Designing a minibinder against an Arenibacter DUF2383 protein

A helical surface that mixes oily and charged side chains poses a chemical problem: a binder must cover the nonpolar groups without stranding charges away from water. Here that surface belongs to a DUF2383 domain-containing protein from Arenibacter.

The target sequence, possibly a single domain: MSARWLIAATYVSPTKANEMIHSNMENKSGPEIANRLYQVIQKNKASEEAYSKAANKVISANLKSHFQEIYTKRKRFDQTLTKEVSRIFPEPLPVAWKDNHIDLWIDIESIIRSSDDVTILNACLQGDRLAVREYNELLEKYSLPFEVYHAIRKHKMFIEVDLQKMSNRKVYNS

The starting minibinder, 64 residues long: MSDVYEELERQLMEEYGLSEEDQEEFREDFGDMGPSTSPEDYERMFKEWRDLKREEREYDRRRR

Backbone model:
């Protein structure tokens, strides 16, 4: 048995991976995948709105410009993902789940309303780090249609870029 | 330092034969990474960007 790792995952023996995939494919039906994608869409919308509010609140001109750029990019990705999900899963889905992930972005919006630029920046960084982790889990757990998989990978990559840019405090010294 | 990252960027662009338009797109996406970005992280993000561009071209070709 080759010791080489599979491209898409941590090391898993080919035989064991095949058995897990085949056993799980029938349990990961379109409704389950669609429900998870709907949850992602809701969190993305909350994140998009948070960045719009952060751009309006911050005092630094450079930070305001940066948050506005992020907002514009997130809006485009949110529209793209929603369009692909609606096209692939045309039937209405059950009510969106309730858990603390959407509540996290609501809490971040509360922080934005009452905080200075540095605190707002750190809250947005925290939210985006969690979003990247959730995308990684989604990409690992499900076999997504290509258009959705590609949109999520692209969105994740640009969140990672935004995280690097937001960590550079020199950009925000007006 | 800025000169180190400019040289790394030039080497990567030359190695993969990217156009000036591709280079400008990469710089717009990643150009202000800040001092916290290690050369290893920079190279990793470049390779992810390259792979994404390849997937976009393949996807666009199929949709034409």

All structures and outcomes here come from calculation, and none from experiment. The starting design has no reliable predicted placement on the target. Each trial mutates the running best and is compared with it. Residues belong to the binder unless marked as the target's.

1. The first mutation is p.Met45Phe in helix 3, where methionine has no assignable contacts. It is predicted to be helpful and gives the new running best. The binder now takes a defined position, with Phe45 against target Glu160 and Val161. The broad, rigid ring probably supplies a hydrophobic anchor that flexible methionine does not.

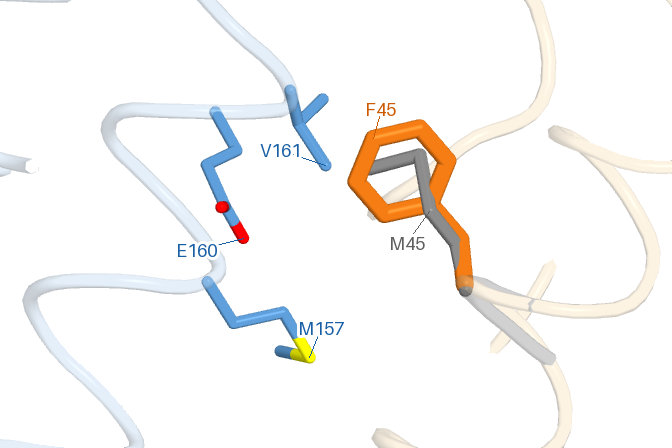
Overlay of p.Met45Phe, with the old side chain gray, the new one orange, and target Met157, Glu160 and Val161 blue. Throughout, dashed lines are the polar contacts of just the one model drawn; the description keeps to bonds found in a majority of the models.

2. Next, p.Phe45Glu replaces that ring, while p.Leu52Val alters a helix 3 leucine lying among target His150, Arg153, Lys154 and Met157. The calculation strongly disfavors the pair, and it is dropped. No dependable complex remains. Charge beside target Glu160 could be responsible, as could valine's shorter reach.

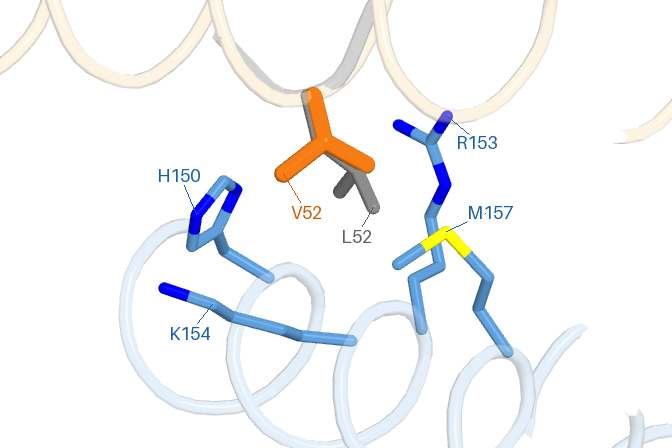
Overlay of p.Leu52Val beside target His150, Arg153, Lys154 and Met157.

3. Helix 3 receives p.Arg50Tyr, p.Asp51Glu and p.Glu55Met. Arg50 has no lasting contact and Asp51 grazes target Arg153. Glu55 rests on target Phe146, hydrogen-bonds to target His150 and pairs with target Arg153. The set is favored and carried forward. Glu51 now forms the salt bridge, Met55 lies against target Phe146 and Tyr149, and Tyr50 stays unengaged. Elsewhere, Asp41 gains a hydrogen bond to target Gln164. Plausibly, the longer acid takes over the charge pairing while methionine suits the aromatic patch.

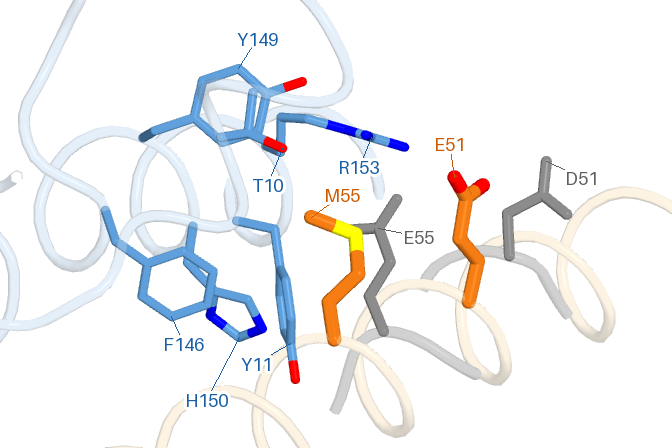
Mutations p.Glu55Met and p.Asp51Glu with target Phe146, Tyr149, His150 and Arg153.

4. Both p.Thr37Leu, in the loop, and p.Asp41Gln, in helix 3, change partners of target Gln164, which Thr37 touches and Asp41 hydrogen-bonds. The pair is predicted to be helpful and is kept. The binder shifts: Leu37 spans target Gln164 and Lys165, while Gln41 leans on target Gln164 and hydrogen-bonds to target Asn168. Asp29 also gains a salt bridge to target Lys154. The benefit may come from either side chain or from the repositioning.

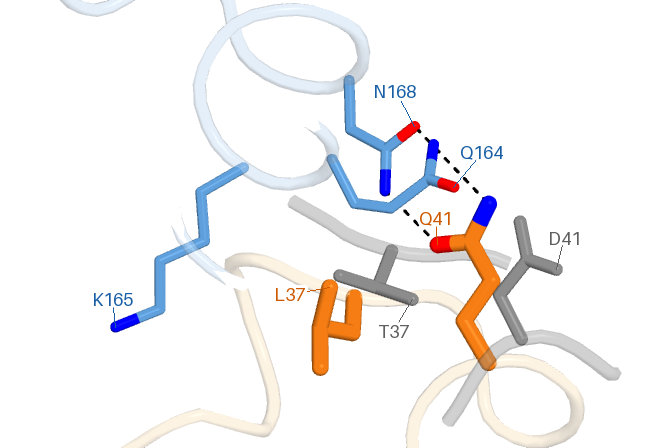
Mutations p.Thr37Leu and p.Asp41Gln near target Gln164, Lys165 and Asn168.

5. This trial combines p.Ser36Val, p.Gln41Arg and p.Leu52Glu. Loop residue Ser36 touches target Lys165 and has a backbone hydrogen bond to target Asn168, also Gln41's partner. Leu52 supplements its packing with a backbone hydrogen bond to target His150. The combination is predicted to be very harmful and is discarded. The binder cannot be placed reliably. Burying a carboxylate at position 52 is a likely cost, though the other mutations may contribute.

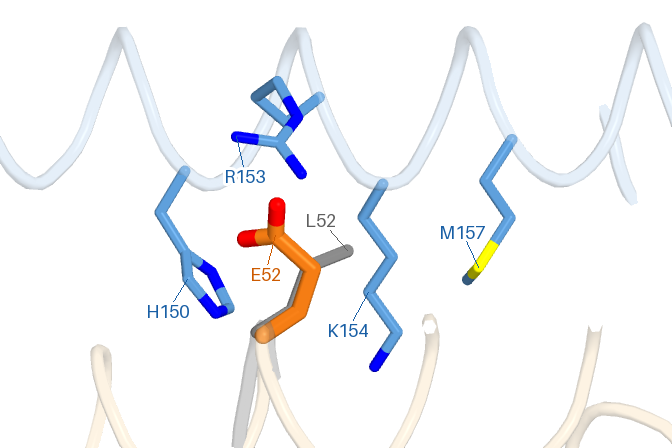
Overlay of p.Leu52Glu among target His150, Arg153, Lys154 and Met157.

6. With p.Leu52Ala and p.Tyr59Leu, the same leucine changes alongside a helix 3 tyrosine that covers target Phe146 and Glu147 and hydrogen-bonds to the latter. The calculation heavily disfavors them, so the running best stands. No convincing arrangement emerges, perhaps because alanine leaves a cavity and Leu59 lacks both ring and hydroxyl.

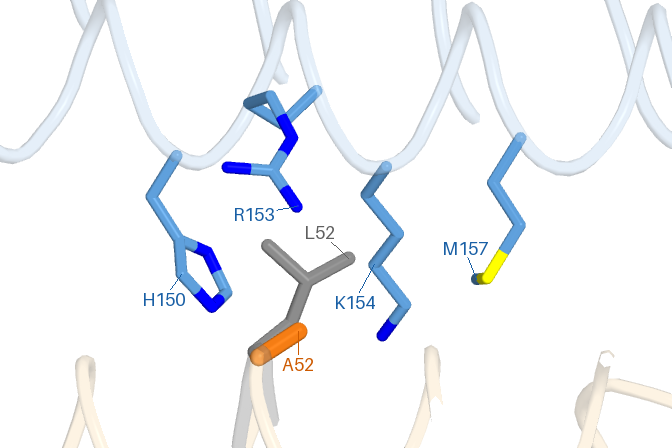
Overlay of p.Leu52Ala with target His150, Arg153, Lys154 and Met157.

7. Here p.Glu28Gln in helix 2 joins p.Arg44Tyr and p.Glu48Met in helix 3. Glu28 and Arg44 only brush target Arg76 and Gln164, respectively. Glu48 lies on target Met157, near the like charge of target Glu160. The set is predicted to be harmless but brings no clear gain and is not kept. Gln28 and Tyr44 make no persistent contact, while Met48 still meets target Met157. The apparent repulsion may cost little, or the mutations may offset one another.

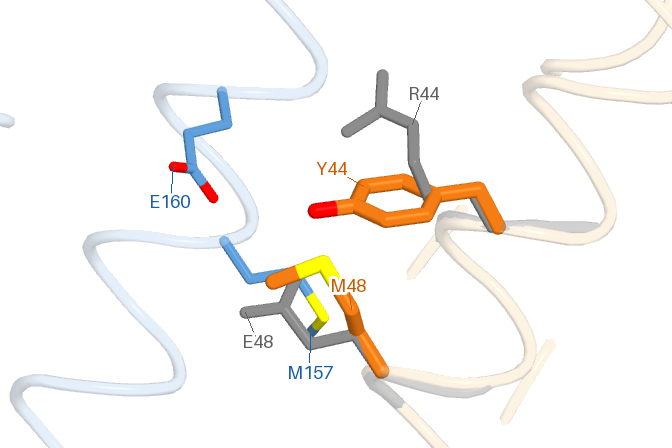
Overlay of p.Glu48Met and p.Arg44Tyr with target Met157 and Glu160.

8. On its own, p.Phe30Met replaces a helix 2 ring touching target Met157, Phe158 and Val161. The calculation favors it, and it joins the running best. Met30 retains target Met157 and Phe158 but gives up the valine. The contacts alone do not explain the gain, though a flexible chain may fit more comfortably.

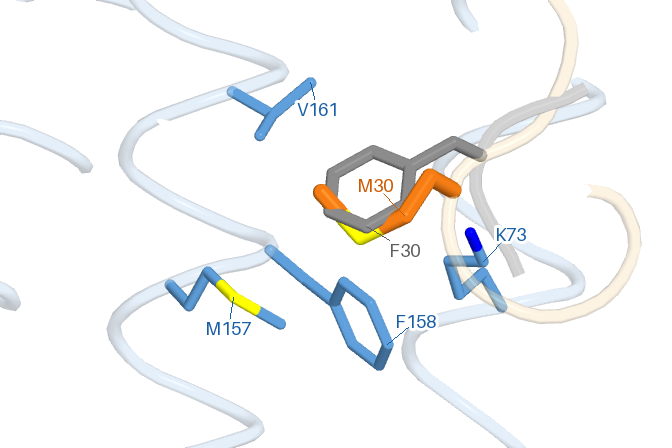
Overlay of p.Phe30Met near target Lys73, Met157, Phe158 and Val161.

9. The mutations p.Leu37Ile and p.Arg63Asn affect the leucine on target Gln164 and Lys165 and a tail arginine skimming target Glu147. They are predicted to be harmless, leaving things about level, and are not adopted. Ile37 keeps leucine's partners, and Asn63 has none. Asp32 gains a backbone hydrogen bond to target Lys165 as Gln41 loses its bond to target Asn168, possibly an even trade.

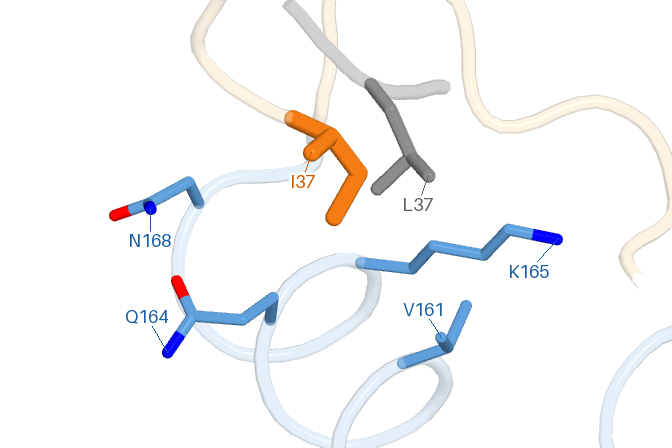
Mutation p.Leu37Ile beside target Val161, Gln164, Lys165 and Asn168.

10. The single mutation p.Phe45Leu replaces the ring now resting on target Glu160, Val161 and Gln164. It is strongly disfavored, so Phe45 stays. Leu45 reaches only target Val161, and Gln41 loses its hydrogen bond. Glu48 leaves target Glu160 for a salt bridge with target Arg153, without rescuing the design. Hydrophobicity alone seems insufficient at position 45, where the ring's breadth probably matters.

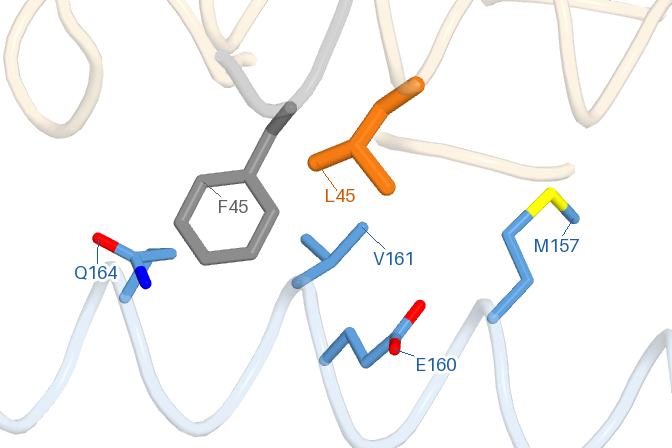
Mutation p.Phe45Leu with target Met157, Glu160, Val161 and Gln164.

11. Now p.Phe45Leu comes with p.Met30Leu and p.Glu48Lys, changing the same ring, the methionine on target Met157 and Phe158, and the acid near target Glu160. The set is predicted to be very harmful and is dropped. In a shifted complex, Leu45 meets target Met157, Phe158 and Val161, Lys48 touches target Met157, and Leu30 makes only glancing contacts. Glu25 pairs with target Lys154 and Asp32 engages target Glu69, but the hydrogen bonds to target Asn168 disappear. Losing the ring could account for much of this.

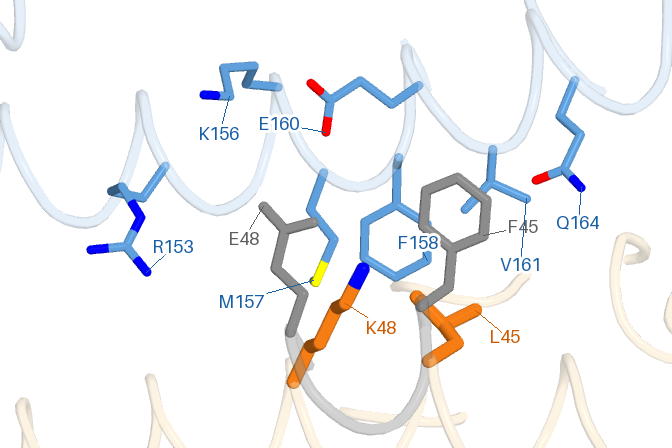
Mutations p.Phe45Leu and p.Glu48Lys near target Met157, Phe158, Glu160 and Val161.

12. Along helix 3, p.Gln41Ile, p.Leu52Val and p.Met55Tyr replace the partner of target Asn168, the leucine beside target His150, and the methionine on target Phe146 and Tyr149. The calculation disfavors them by a wide margin, and none is kept. The binder's position becomes uncertain. Isoleucine cannot make glutamine's hydrogen bond, valine may underfill its site, and tyrosine may crowd the aromatic patch.

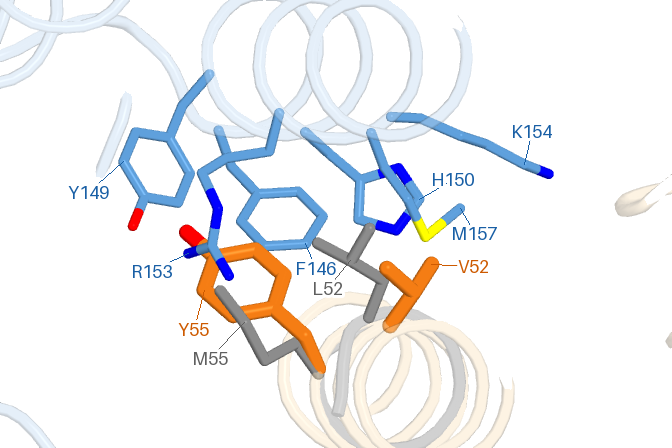
Overlay of p.Leu52Val and p.Met55Tyr with target Phe146, Tyr149, His150 and Met157.

13. In p.Ser36Tyr, p.Trp49Phe and p.Leu52Asn, the serine by target Lys165 and Asn168 changes together with a tryptophan and a leucine that both touch target Met157. The predicted effect is very harmful, and the running best is unchanged. No trustworthy contacts can be read. Polar asparagine probably suits leucine's site poorly, but a bulkier loop or smaller ring could also matter.

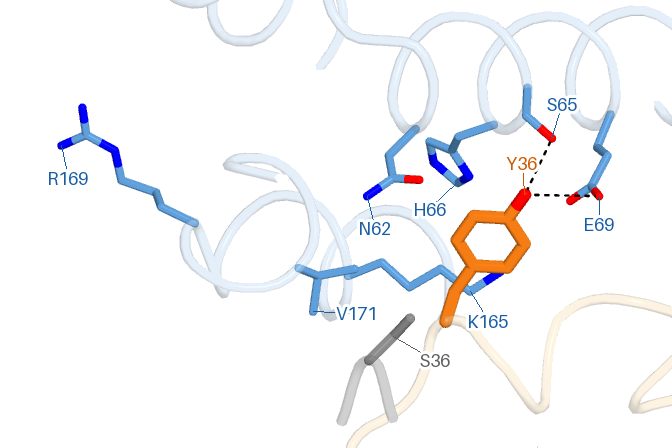
Mutation p.Ser36Tyr with target Asn62, Ser65, His66, Glu69 and Lys165.

14. The pair p.Asp29Asn and p.Leu37Thr alters a helix 2 acid that pairs with target Lys154 and touches target Phe158, plus the leucine on target Gln164 and Lys165. It is disfavored and set aside. Asn29 keeps the phenylalanine contact without the salt bridge, and Thr37 merely grazes target Gln164 and Asn168. The binder shifts, and Ser36 and Gln41 lose their hydrogen bonds. Lost charge pairing and looser loop packing may both contribute.

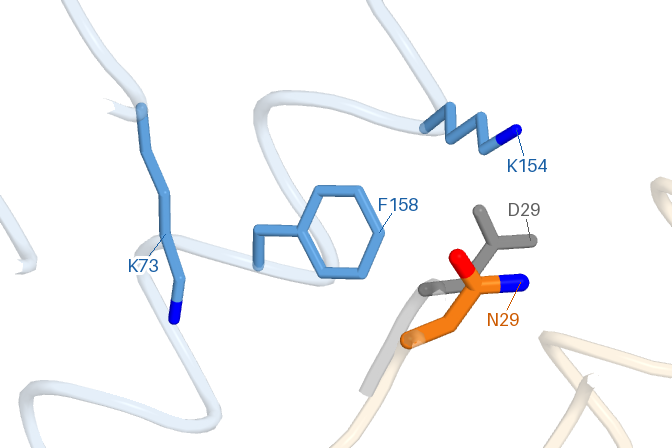
Mutation p.Asp29Asn beside target Lys73, Lys154 and Phe158.

15. Two helix 3 acids change in p.Glu48Tyr and p.Glu56Lys, the first lying on target Met157 and the second on target His150. The calculation strongly disfavors the pair, which is discarded. Tyr48 keeps its partner, while Lys56 moves to target Phe146. As the binder shifts, Asp29 hydrogen-bonds to target His150 and Lys154 and Met33 meets target Phe158, but Met30 loses its packing. That disturbance of helix 2 may be the cost.

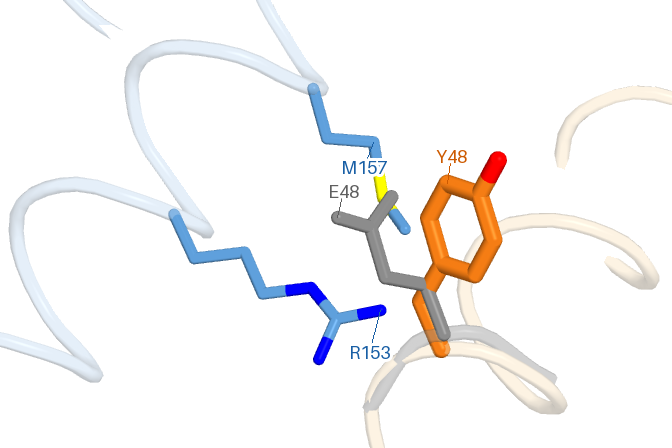
Overlay of p.Glu48Tyr near target Arg153 and Met157.

16. This trial brings p.Glu56Gln, p.Tyr59His and p.Arg64Ile. Glu56 touches target His150, Tyr59 engages target Phe146 and Glu147, and terminal Arg64 has no regular partner. The set is predicted to be helpful and becomes the running best. Gln56 spans target Phe146 and His150. His59 keeps the phenylalanine contact and the hydrogen bond to target Glu147, while Ile64 remains free. A neutral amide may sit better against these rings, although no mutation is tested separately.

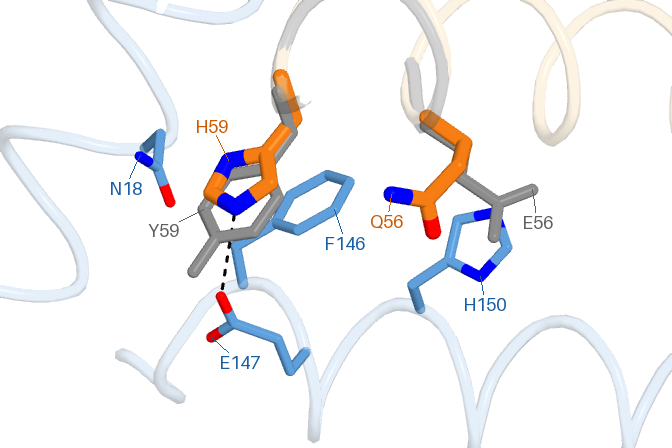
Overlay of p.Tyr59His and p.Glu56Gln with target Asn18, Phe146, Glu147 and His150.

17. In helix 1, p.Val4Pro and p.Glu6Gln change residues without stable target contacts, while p.Met30Phe replaces the methionine on target Met157 and Phe158. The combination is predicted to be harmful and is not kept. Pro4 and Gln6 stay off the interface, Phe30 regains target Val161, and Arg63 forms a salt bridge with target Glu147. The result fits the earlier preference for Met30, though proline may also disturb helix 1.

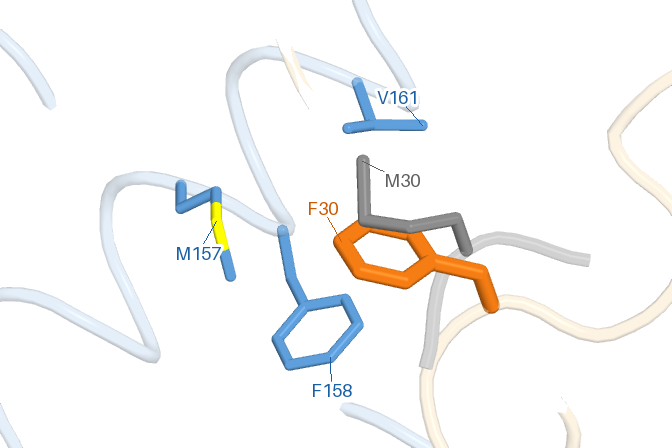
Mutation p.Met30Phe with target Met157, Phe158 and Val161.

The overall best is the design from trial 16, which the calculation greatly favors over the start and places confidently on the target. It carries p.Phe30Met, p.Thr37Leu, p.Asp41Gln, p.Met45Phe, p.Arg50Tyr, p.Asp51Glu, p.Glu55Met, p.Glu56Gln, p.Tyr59His and p.Arg64Ile.

Its sequence: MSDVYEELERQLMEEYGLSEEDQEEFREDMGDMGPSLSPEQYERFFKEWYELKRMQREHDRRRI

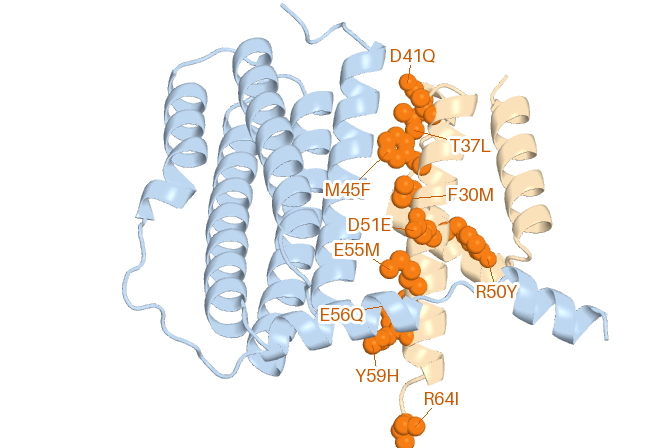
The whole final complex, with the target pale blue, the binder pale orange, and side chains that differ from the start as orange spheres.

For this target, the predictions favor a hydrophobic stripe along binder helix 3. The clearest preference is for Phe45 over target Glu160, Val161 and Gln164, where both methionine and leucine fare worse. Trp49 and Leu52 cover target Met157, and Met55 meets target Phe146 and Tyr149. Every variant lacking Leu52 loses its defined placement, although each carries other mutations too. From helix 2, flexible Met30 is preferred to phenylalanine against target Met157 and Phe158.

Around this core, the favored designs pair Asp29 with target Lys154, lay an aliphatic residue at position 37 along target Gln164 and Lys165, and hydrogen-bond to target Asn168 through Ser36 and Gln41. At the other end, Gln56 and His59 contact target Phe146, His59 bonds to target Glu147, and Arg62 bonds to target Thr15. These features rest on grouped mutations or modelled contacts alone, so they are less certain.

The predictions argue against shrinking or charging position 45, putting small or polar residues at position 52, and trading hydrophobic fit for an extra salt bridge at the rim.